# Antibody mutations against a phage gp6-like head-tail connector protein

The target, a gp6-like connector protein: MGLLETVKKSLLIPLSENYADDELNNHILACKNLLITTGIKPEVANSHPIAHSLVVIYCKTFFGFKSDGSVKELPKSFEMLLNQLALSSGDSYVSE

The starting antibody Fv: VH: QVQLQQSGPRLVRPSQTLSLTCAISGDSITSFGITWSWIRQSPSRGLEWLGRTLKNGRWRNEYAVSVKSRITVNPDTSRNQFTLQLNSVTPEDTALYYCARDNIAYRPGALDYWGQGTLVTVSS VL: QSALTQPASVSGSPGQSITISCTGTSSDVGFQNAVTWYQQHPDKAPKVLLYYVNKRPSGVSSRFSGSKSGNTASLTISGLQAEDQADYHCSSLYDDGRVVFGGGTKLTVL

The predicted pose of the binder on its target:
Amino acid sequence: MGLLETVKKSLLIPLSENYADDELNNHILACKNLLITTGIKPEVANSHPIAHSLVVIYCKTFFGFKSDGSVKELPKSFEMLLNQLALSSGDSYVSE
Amino acid sequence: QVQLQQSGPRLVRPSQTLSLTCAISGDSITSFGITWSWIRQSPSRGLEWLGRTLKNGRWRNEYAVSVKSRITVNPDTSRNQFTLQLNSVTPEDTALYYCARDNIAYRPGALDYWGQGTLVTVSS
Amino acid sequence: QSALTQPASVSGSPGQSITISCTGTSSDVGFQNAVTWYQQHPDKAPKVLLYYVNKRPSGVSSRFSGSKSGNTASLTISGLQAEDQADYHCSSLYDDGRVVFGGGTKLTVL
């Protein structure tokens, strides 16, 4: 099962409905970029179960959100899980 | 309202270290999902991203390949500011220097707040 | 690391539409949709005009629109006005999250 299908299931969107696919794919990519920028290796961001959970949380937070000058924020649990993923994956590096 | 206020010398001699400071108000340097970048602009090269710092559990720095051997970006949590140090400068480093913020949790790659700019001349 | 390719200058008359291109590689513009366009007037810092290829921040006119195909992103300004005369910059993220800018485009409104 692909990540888009996993996200759609978590949002209770039938897999046969595709009107949200463009928005959800954009959120999936944005979350993966956030993981990589904060130090998660691309292979971990793409495959690790915690990374998939982070993508689901991200999509649930931002799906249907329209910017009107207000700020929608990720839950604190997202930040905690991301920190855990970075530590547990053995990502110890000095930025170049 | 987020504001970035730059400070530092405007004239630096070749082979010395260029040092600039960016003070942050209206946000915290430790905010989750926020990166703090340095960018420079010259007529010959346009805008050039130099590097950034961010906190995700620990501090992480990323630098452009072109300057990574000479650059350091240092956060200072107690003063809510970050610095640029560029070592061994030459006249090629003459540029208008900016600090800027990116909210990568929401708009990755979109630098939404910029400092006022500091024109630094490298000349003997 | 190579800058993204933009035309050095473009021009148009008031009321016309113009398009500015931004070409990179499969490792940046072609890798993901993190393309940002900035407008910069003289003696001012750049200001975000579009993010995510085609999303407008609050307060940016609908005359500004964006698109991407393959390794090339485009900014289109319709209904050109005198105040649109400025420098325009694109940026993208590399596949490792580092930032790259285009060389910039000077727009002249005739």

The site is largely helical. Heavy CDR2 sits by target T38, heavy CDR3 reaches target L34, T37, Y58 and F62, and heavy CDR1 meets target F78 and L82. The light chain lies along target N26, A30 and N33. Numbering is sequential along each chain.

All structures and binding outcomes here are predictions, with no experimental measurements behind them. Each step is compared with the baseline, the best design so far.

## Heavy F32->R

Can arginine replace an aromatic ring in CDR1? Predicted affinity decreases sharply. Heavy F32 rests against target F78, E79 and L82, whereas the arginine variant cannot be placed reliably. A charge probably suits this largely nonpolar patch poorly.

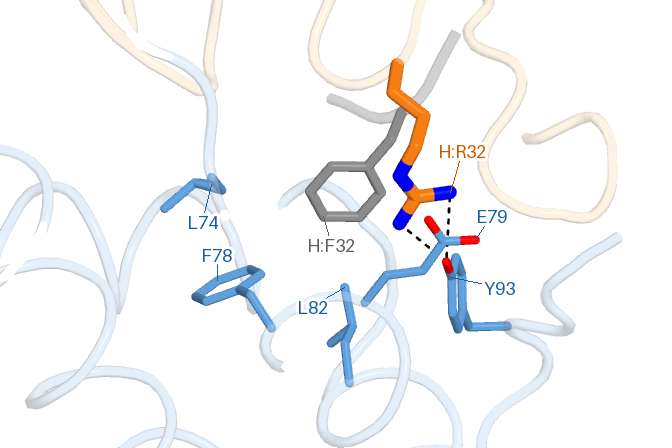
Heavy F32->R near target F78, E79 and L82, with the old side chain gray, the new one orange and target residues blue. Here and below, any dashes link polar atoms that lie close in one sampled model; the discussion ignores those that don't recur across predictions.

## Heavy N56->S/N61->Q

What do two polar swaps in CDR2 do? Predicted affinity is about the same, and neither is kept. Heavy S56 still touches target T38 but loses the hydrogen bond to its backbone. Heavy position 61 makes no lasting contact either way.

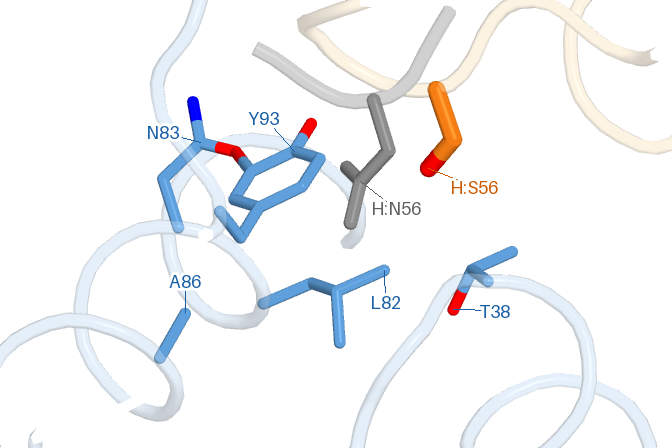
Heavy N56->S near target T38 and N83.

## Heavy L54->K

How does lysine fare in place of this leucine? Predicted affinity is far lower. Heavy L54 leans on target T38, and lysine leaves the binding geometry uncertain, perhaps because its charge is costly to bury.

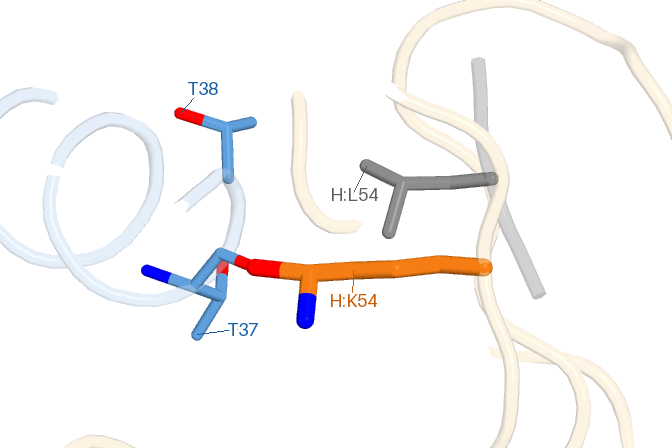
Heavy L54->K beside target T37 and T38.

## Heavy F32->M

Will a flexible nonpolar side chain serve for the ring? Predicted affinity decreases steeply. No dependable arrangement replaces the contacts with target F78, E79 and L82, suggesting that phenylalanine's shape matters as well as its hydrophobicity.

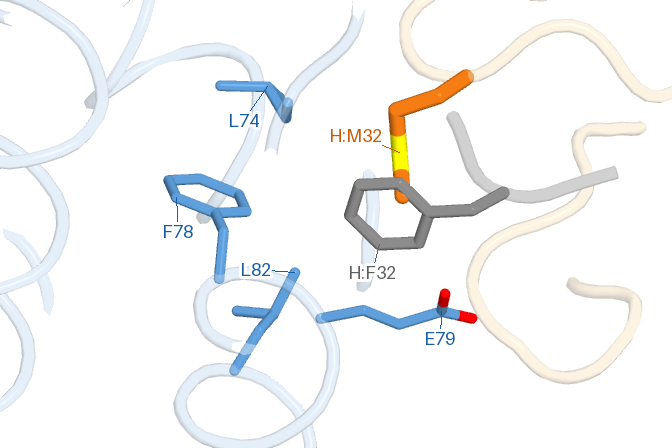
Heavy F32->M near target F78, E79 and L82.

## Light L93->R

What about arginine in light CDR3? Predicted affinity is lower. Light L93 lies against target N33, where a longer, charged side chain may fit poorly, though the variant's structure is too uncertain to tell.

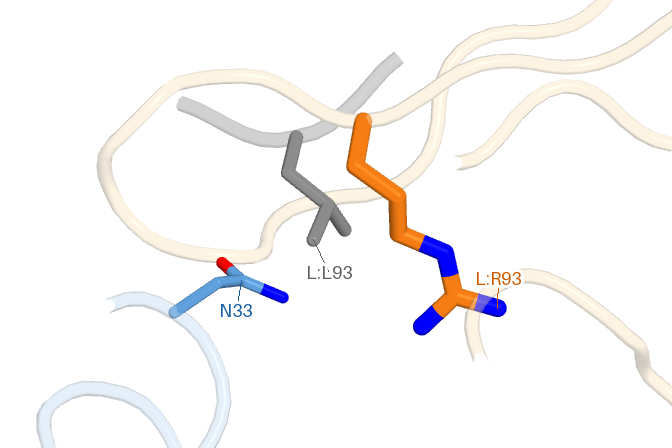
Light L93->R beside target N33.

## Heavy I104->Y

Is there room for tyrosine here in CDR3? A large decrease in predicted affinity follows. Heavy I104 nestles against target L34 and T37, while tyrosine yields no trustworthy placement. The ring may be too bulky.

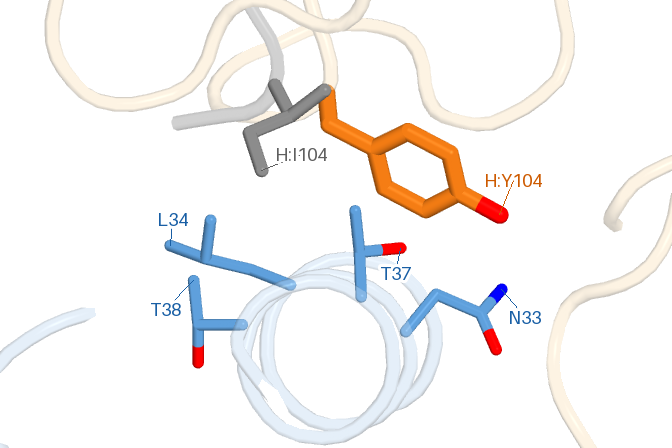
Heavy I104->Y near target L34 and T37.

## Heavy N56->R

What happens when this asparagine becomes arginine? Predicted affinity increases, making this the baseline. Heavy R56 keeps the contact with target T38 and the hydrogen bond to its backbone, while reaching target L82 and forming a salt bridge with target D91. The extra reach probably explains the gain.

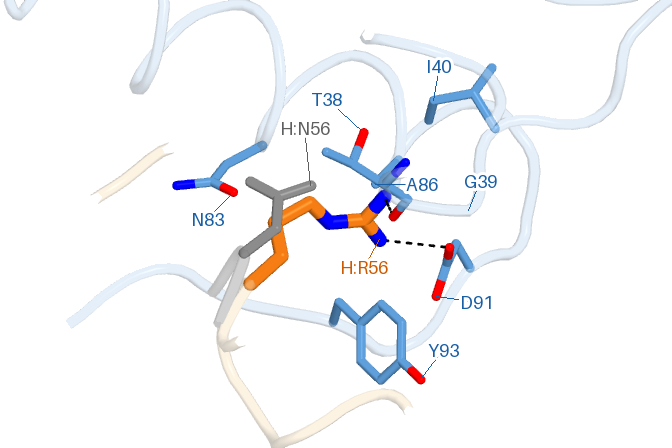
Heavy N56->R near target T38 and D91.

## Heavy L54->Q

How does a neutral amide compare with leucine? Predicted affinity is higher, and the mutation is kept. Heavy Q54 trades packing against target T38 for a hydrogen bond to the backbone of target T37, plausibly helped by lacking lysine's charge. Elsewhere, heavy Y106, heavy P108 and light N33 gain contacts with target Y58, L34 and L29, respectively.

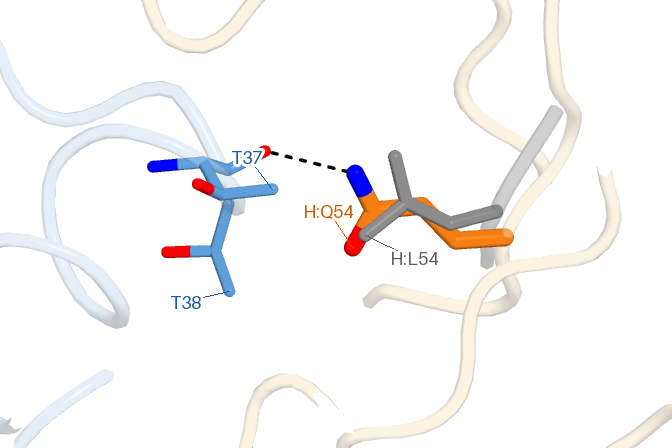
Heavy L54->Q beside target T37 and T38.

## Heavy Y106->R/P108->V

What comes of replacing both tyrosine and proline in CDR3? Predicted affinity increases, so both mutations join the baseline. Heavy R106 gives up tyrosine's hydrogen bonds with target Y58 and S67, stays against target F62, touches target F65 and bonds to the backbone of target K72. Heavy V108 retains contact with target N33 and L34 but leaves A30. Neither mutation can be credited alone.

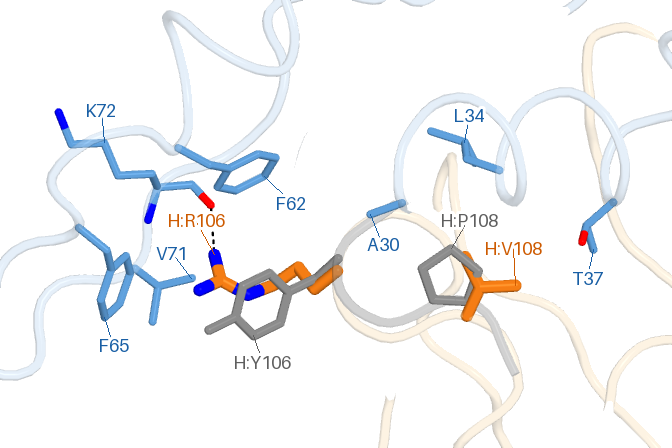
Heavy Y106->R/P108->V near target L34, F62, F65 and K72.

## Light G97->T

Can this CDR3 glycine take a side chain? Predicted affinity is much lower. Light G97 only grazes target I36 and T37, and the threonine variant has no clear binding geometry. Tight space or a need for glycine's backbone freedom could be responsible.

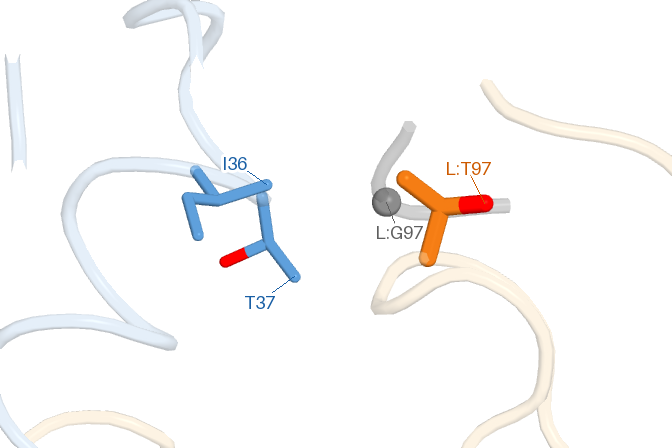
Light G97->T beside target I36 and T37.

## Heavy R60->K

Is one positive side chain as good as another? Predicted affinity decreases. Heavy R60 lies across target T38 and G39, but lysine touches only T38, so charge alone seems insufficient.

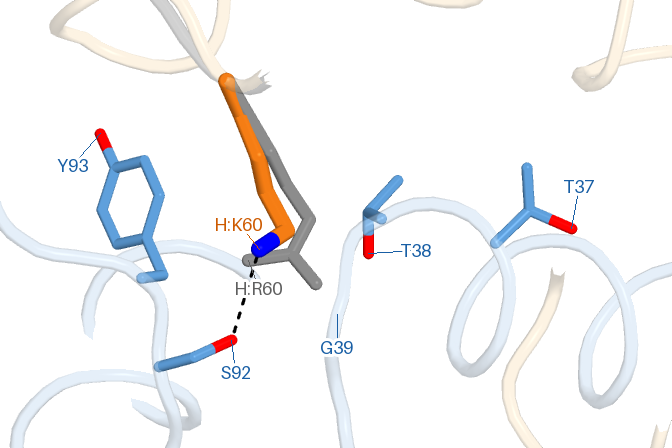
Heavy R60->K near target T38 and G39.

## Heavy R60->Q

And glutamine at the same position? Predicted affinity decreases sharply. Heavy Q60 hydrogen-bonds to the backbone of target T38 but loses the packing across target T38 and G39. Arginine's broad contact appears to matter more than that bond.

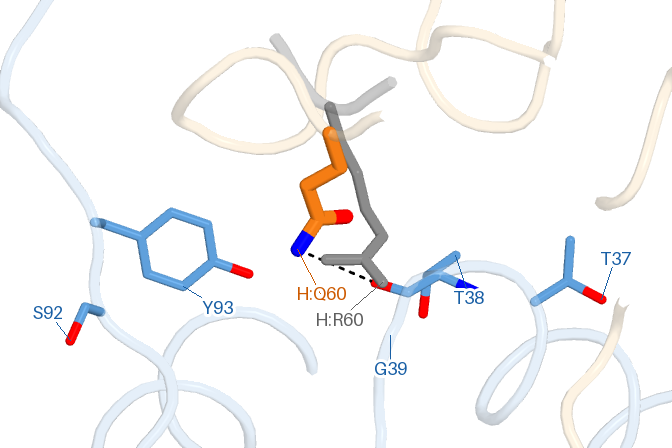
Heavy R60->Q near target T38 and G39.

## Heavy R56->V

What if this arginine gives way to compact valine? Predicted affinity is higher, and valine enters the baseline. By now heavy R56 touches target T38, L82 and Y93 and bonds to the T38 backbone. Valine drops that bond and rests against target T38 and N83. Meanwhile, the heavy G57 backbone bonds to target N83 and heavy R58 meets target L87, suggesting that the whole loop settles better.

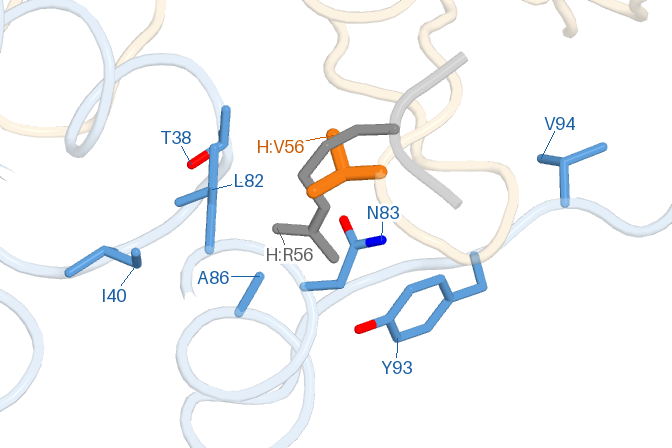
Heavy R56->V near target T38, L82 and N83.

## Heavy T35->A/R58->K

Does trimming these two side chains matter? Predicted affinity is essentially unchanged, and the baseline stays. Heavy A35 loses a faint contact with target T37, and heavy K58 only brushes target L87. Gains elsewhere, including heavy F32 against target L74, may offset losses such as heavy I104 against target T37.

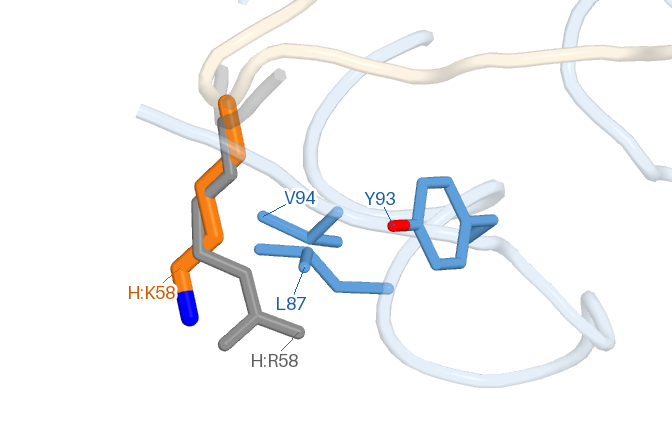
Heavy R58->K near target L87 and Y93.

## Heavy R58->G

What if that arginine's side chain goes entirely? Predicted affinity holds about level, and the mutation is not kept. Glycine merely skims target L87 and Y93, but a new hydrogen bond from the heavy V56 backbone to target Y93 may compensate.

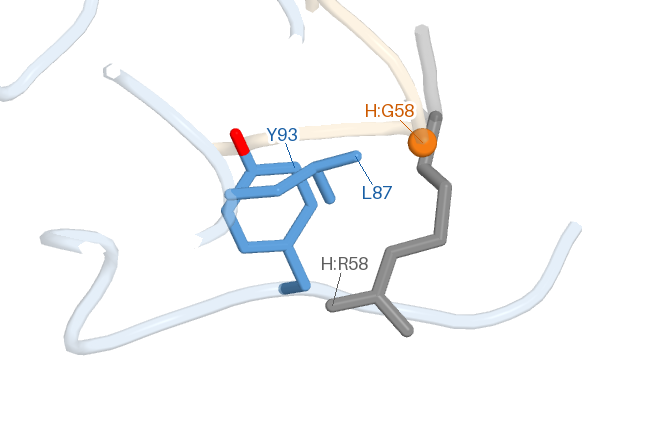
Heavy R58->G near target L87 and Y93.

## Heavy A105->Y

How does a large ring do in place of alanine? Predicted affinity is lower. Heavy Y105 keeps its backbone hydrogen bond to target Y58 and adds contacts with target L34, L74 and F78. However, heavy F32 loses target F78, so the two binder rings may compete.

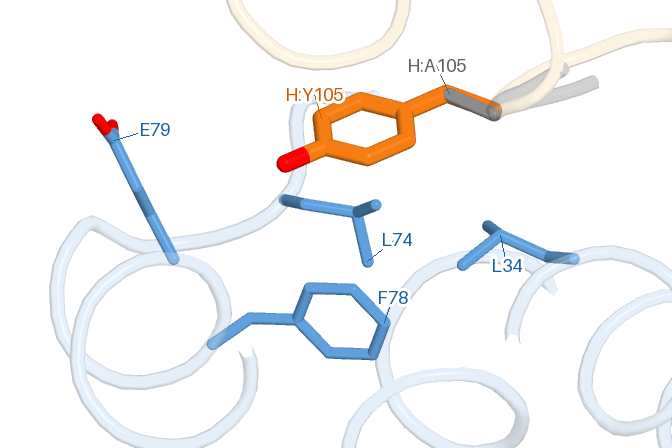
Heavy A105->Y near target L34, L74 and F78.

## Light G97->F

Would phenylalanine suit this glycine position? Predicted affinity is far lower. The ring presses against target N33, I36 and T37, but hydrogen bonds vanish between heavy R52 and the target T37 backbone, and between light N33 and target N33. The added bulk probably shifts its neighbors.

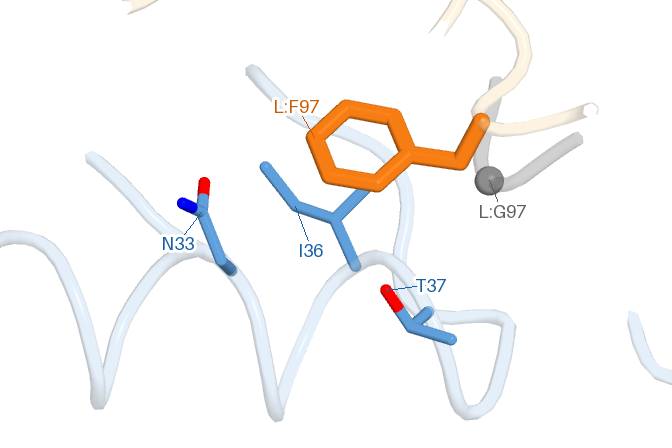
Light G97->F near target N33, I36 and T37.

## Heavy R58->W/I104->A

What results from enlarging one side chain and shrinking another? Predicted affinity decreases. Heavy W58 leaves target L87 for target L82, N83, A86 and Y93, while heavy A104 scarcely reaches target L34 and T37. Among other shifts, heavy G57 loses its bond to target N83. Lost isoleucine packing is a plausible cause, but the two mutations' effects cannot be separated.

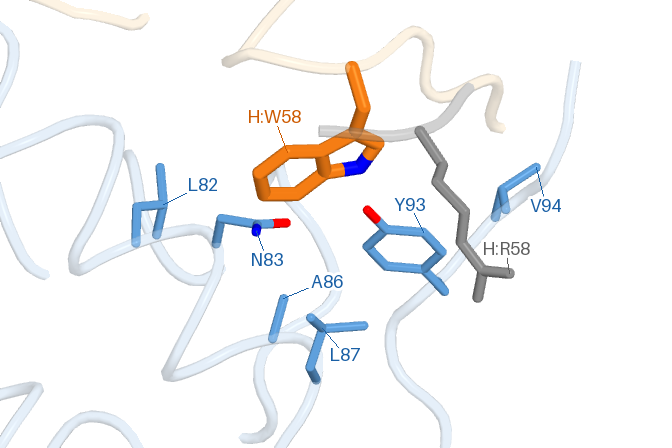
Heavy R58->W near target L82, N83, A86 and Y93.

## Heavy L54->Q/N56->V/Y106->R/P108->V

The best design of the series carries these four mutations. Its predicted affinity is far higher than the starting design's, and its interface is modelled with confidence.

Its sequence: VH: QVQLQQSGPRLVRPSQTLSLTCAISGDSITSFGITWSWIRQSPSRGLEWLGRTQKVGRWRNEYAVSVKSRITVNPDTSRNQFTLQLNSVTPEDTALYYCARDNIARRVGALDYWGQGTLVTVSS VL: QSALTQPASVSGSPGQSITISCTGTSSDVGFQNAVTWYQQHPDKAPKVLLYYVNKRPSGVSSRFSGSKSGNTASLTISGLQAEDQADYHCSSLYDDGRVVFGGGTKLTVL

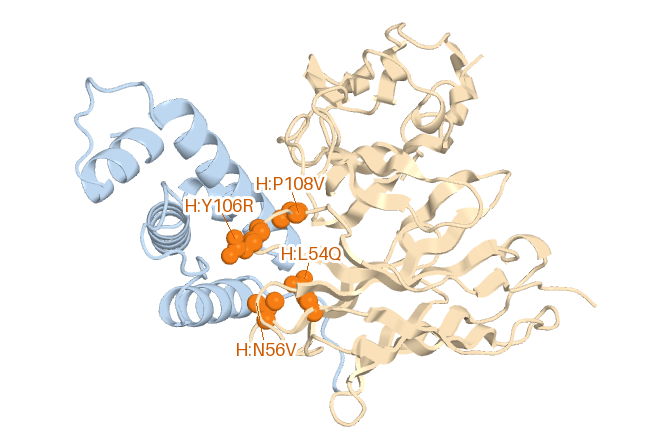
The final complex, with the target pale blue, the binder pale orange and the side chains that differ from the start as orange spheres.

## What this target wants from a binder

The predictions favor phenylalanine at heavy 32 against target F78 and L82, isoleucine at heavy 104 against target L34 and T37, and leucine at light 93 against target N33. In heavy CDR2, they favor a neutral hydrogen-bond donor at 54 for the target T37 backbone, compact valine at 56 between target T38 and N83, and arginine at 60. Heavy 58 is more tolerant. Heavy R106 and V108 are favored as a pair, arginine by target F62 and K72 and valine by target N33 and L34.

The predictions disfavor positive charge at heavy 32, heavy 54 and light 93, methionine at heavy 32, and tyrosine at heavy 104. They also favor keeping heavy A105 and light G97 small: rings at these positions add contacts of their own but cost contacts elsewhere, and predicted affinity decreases.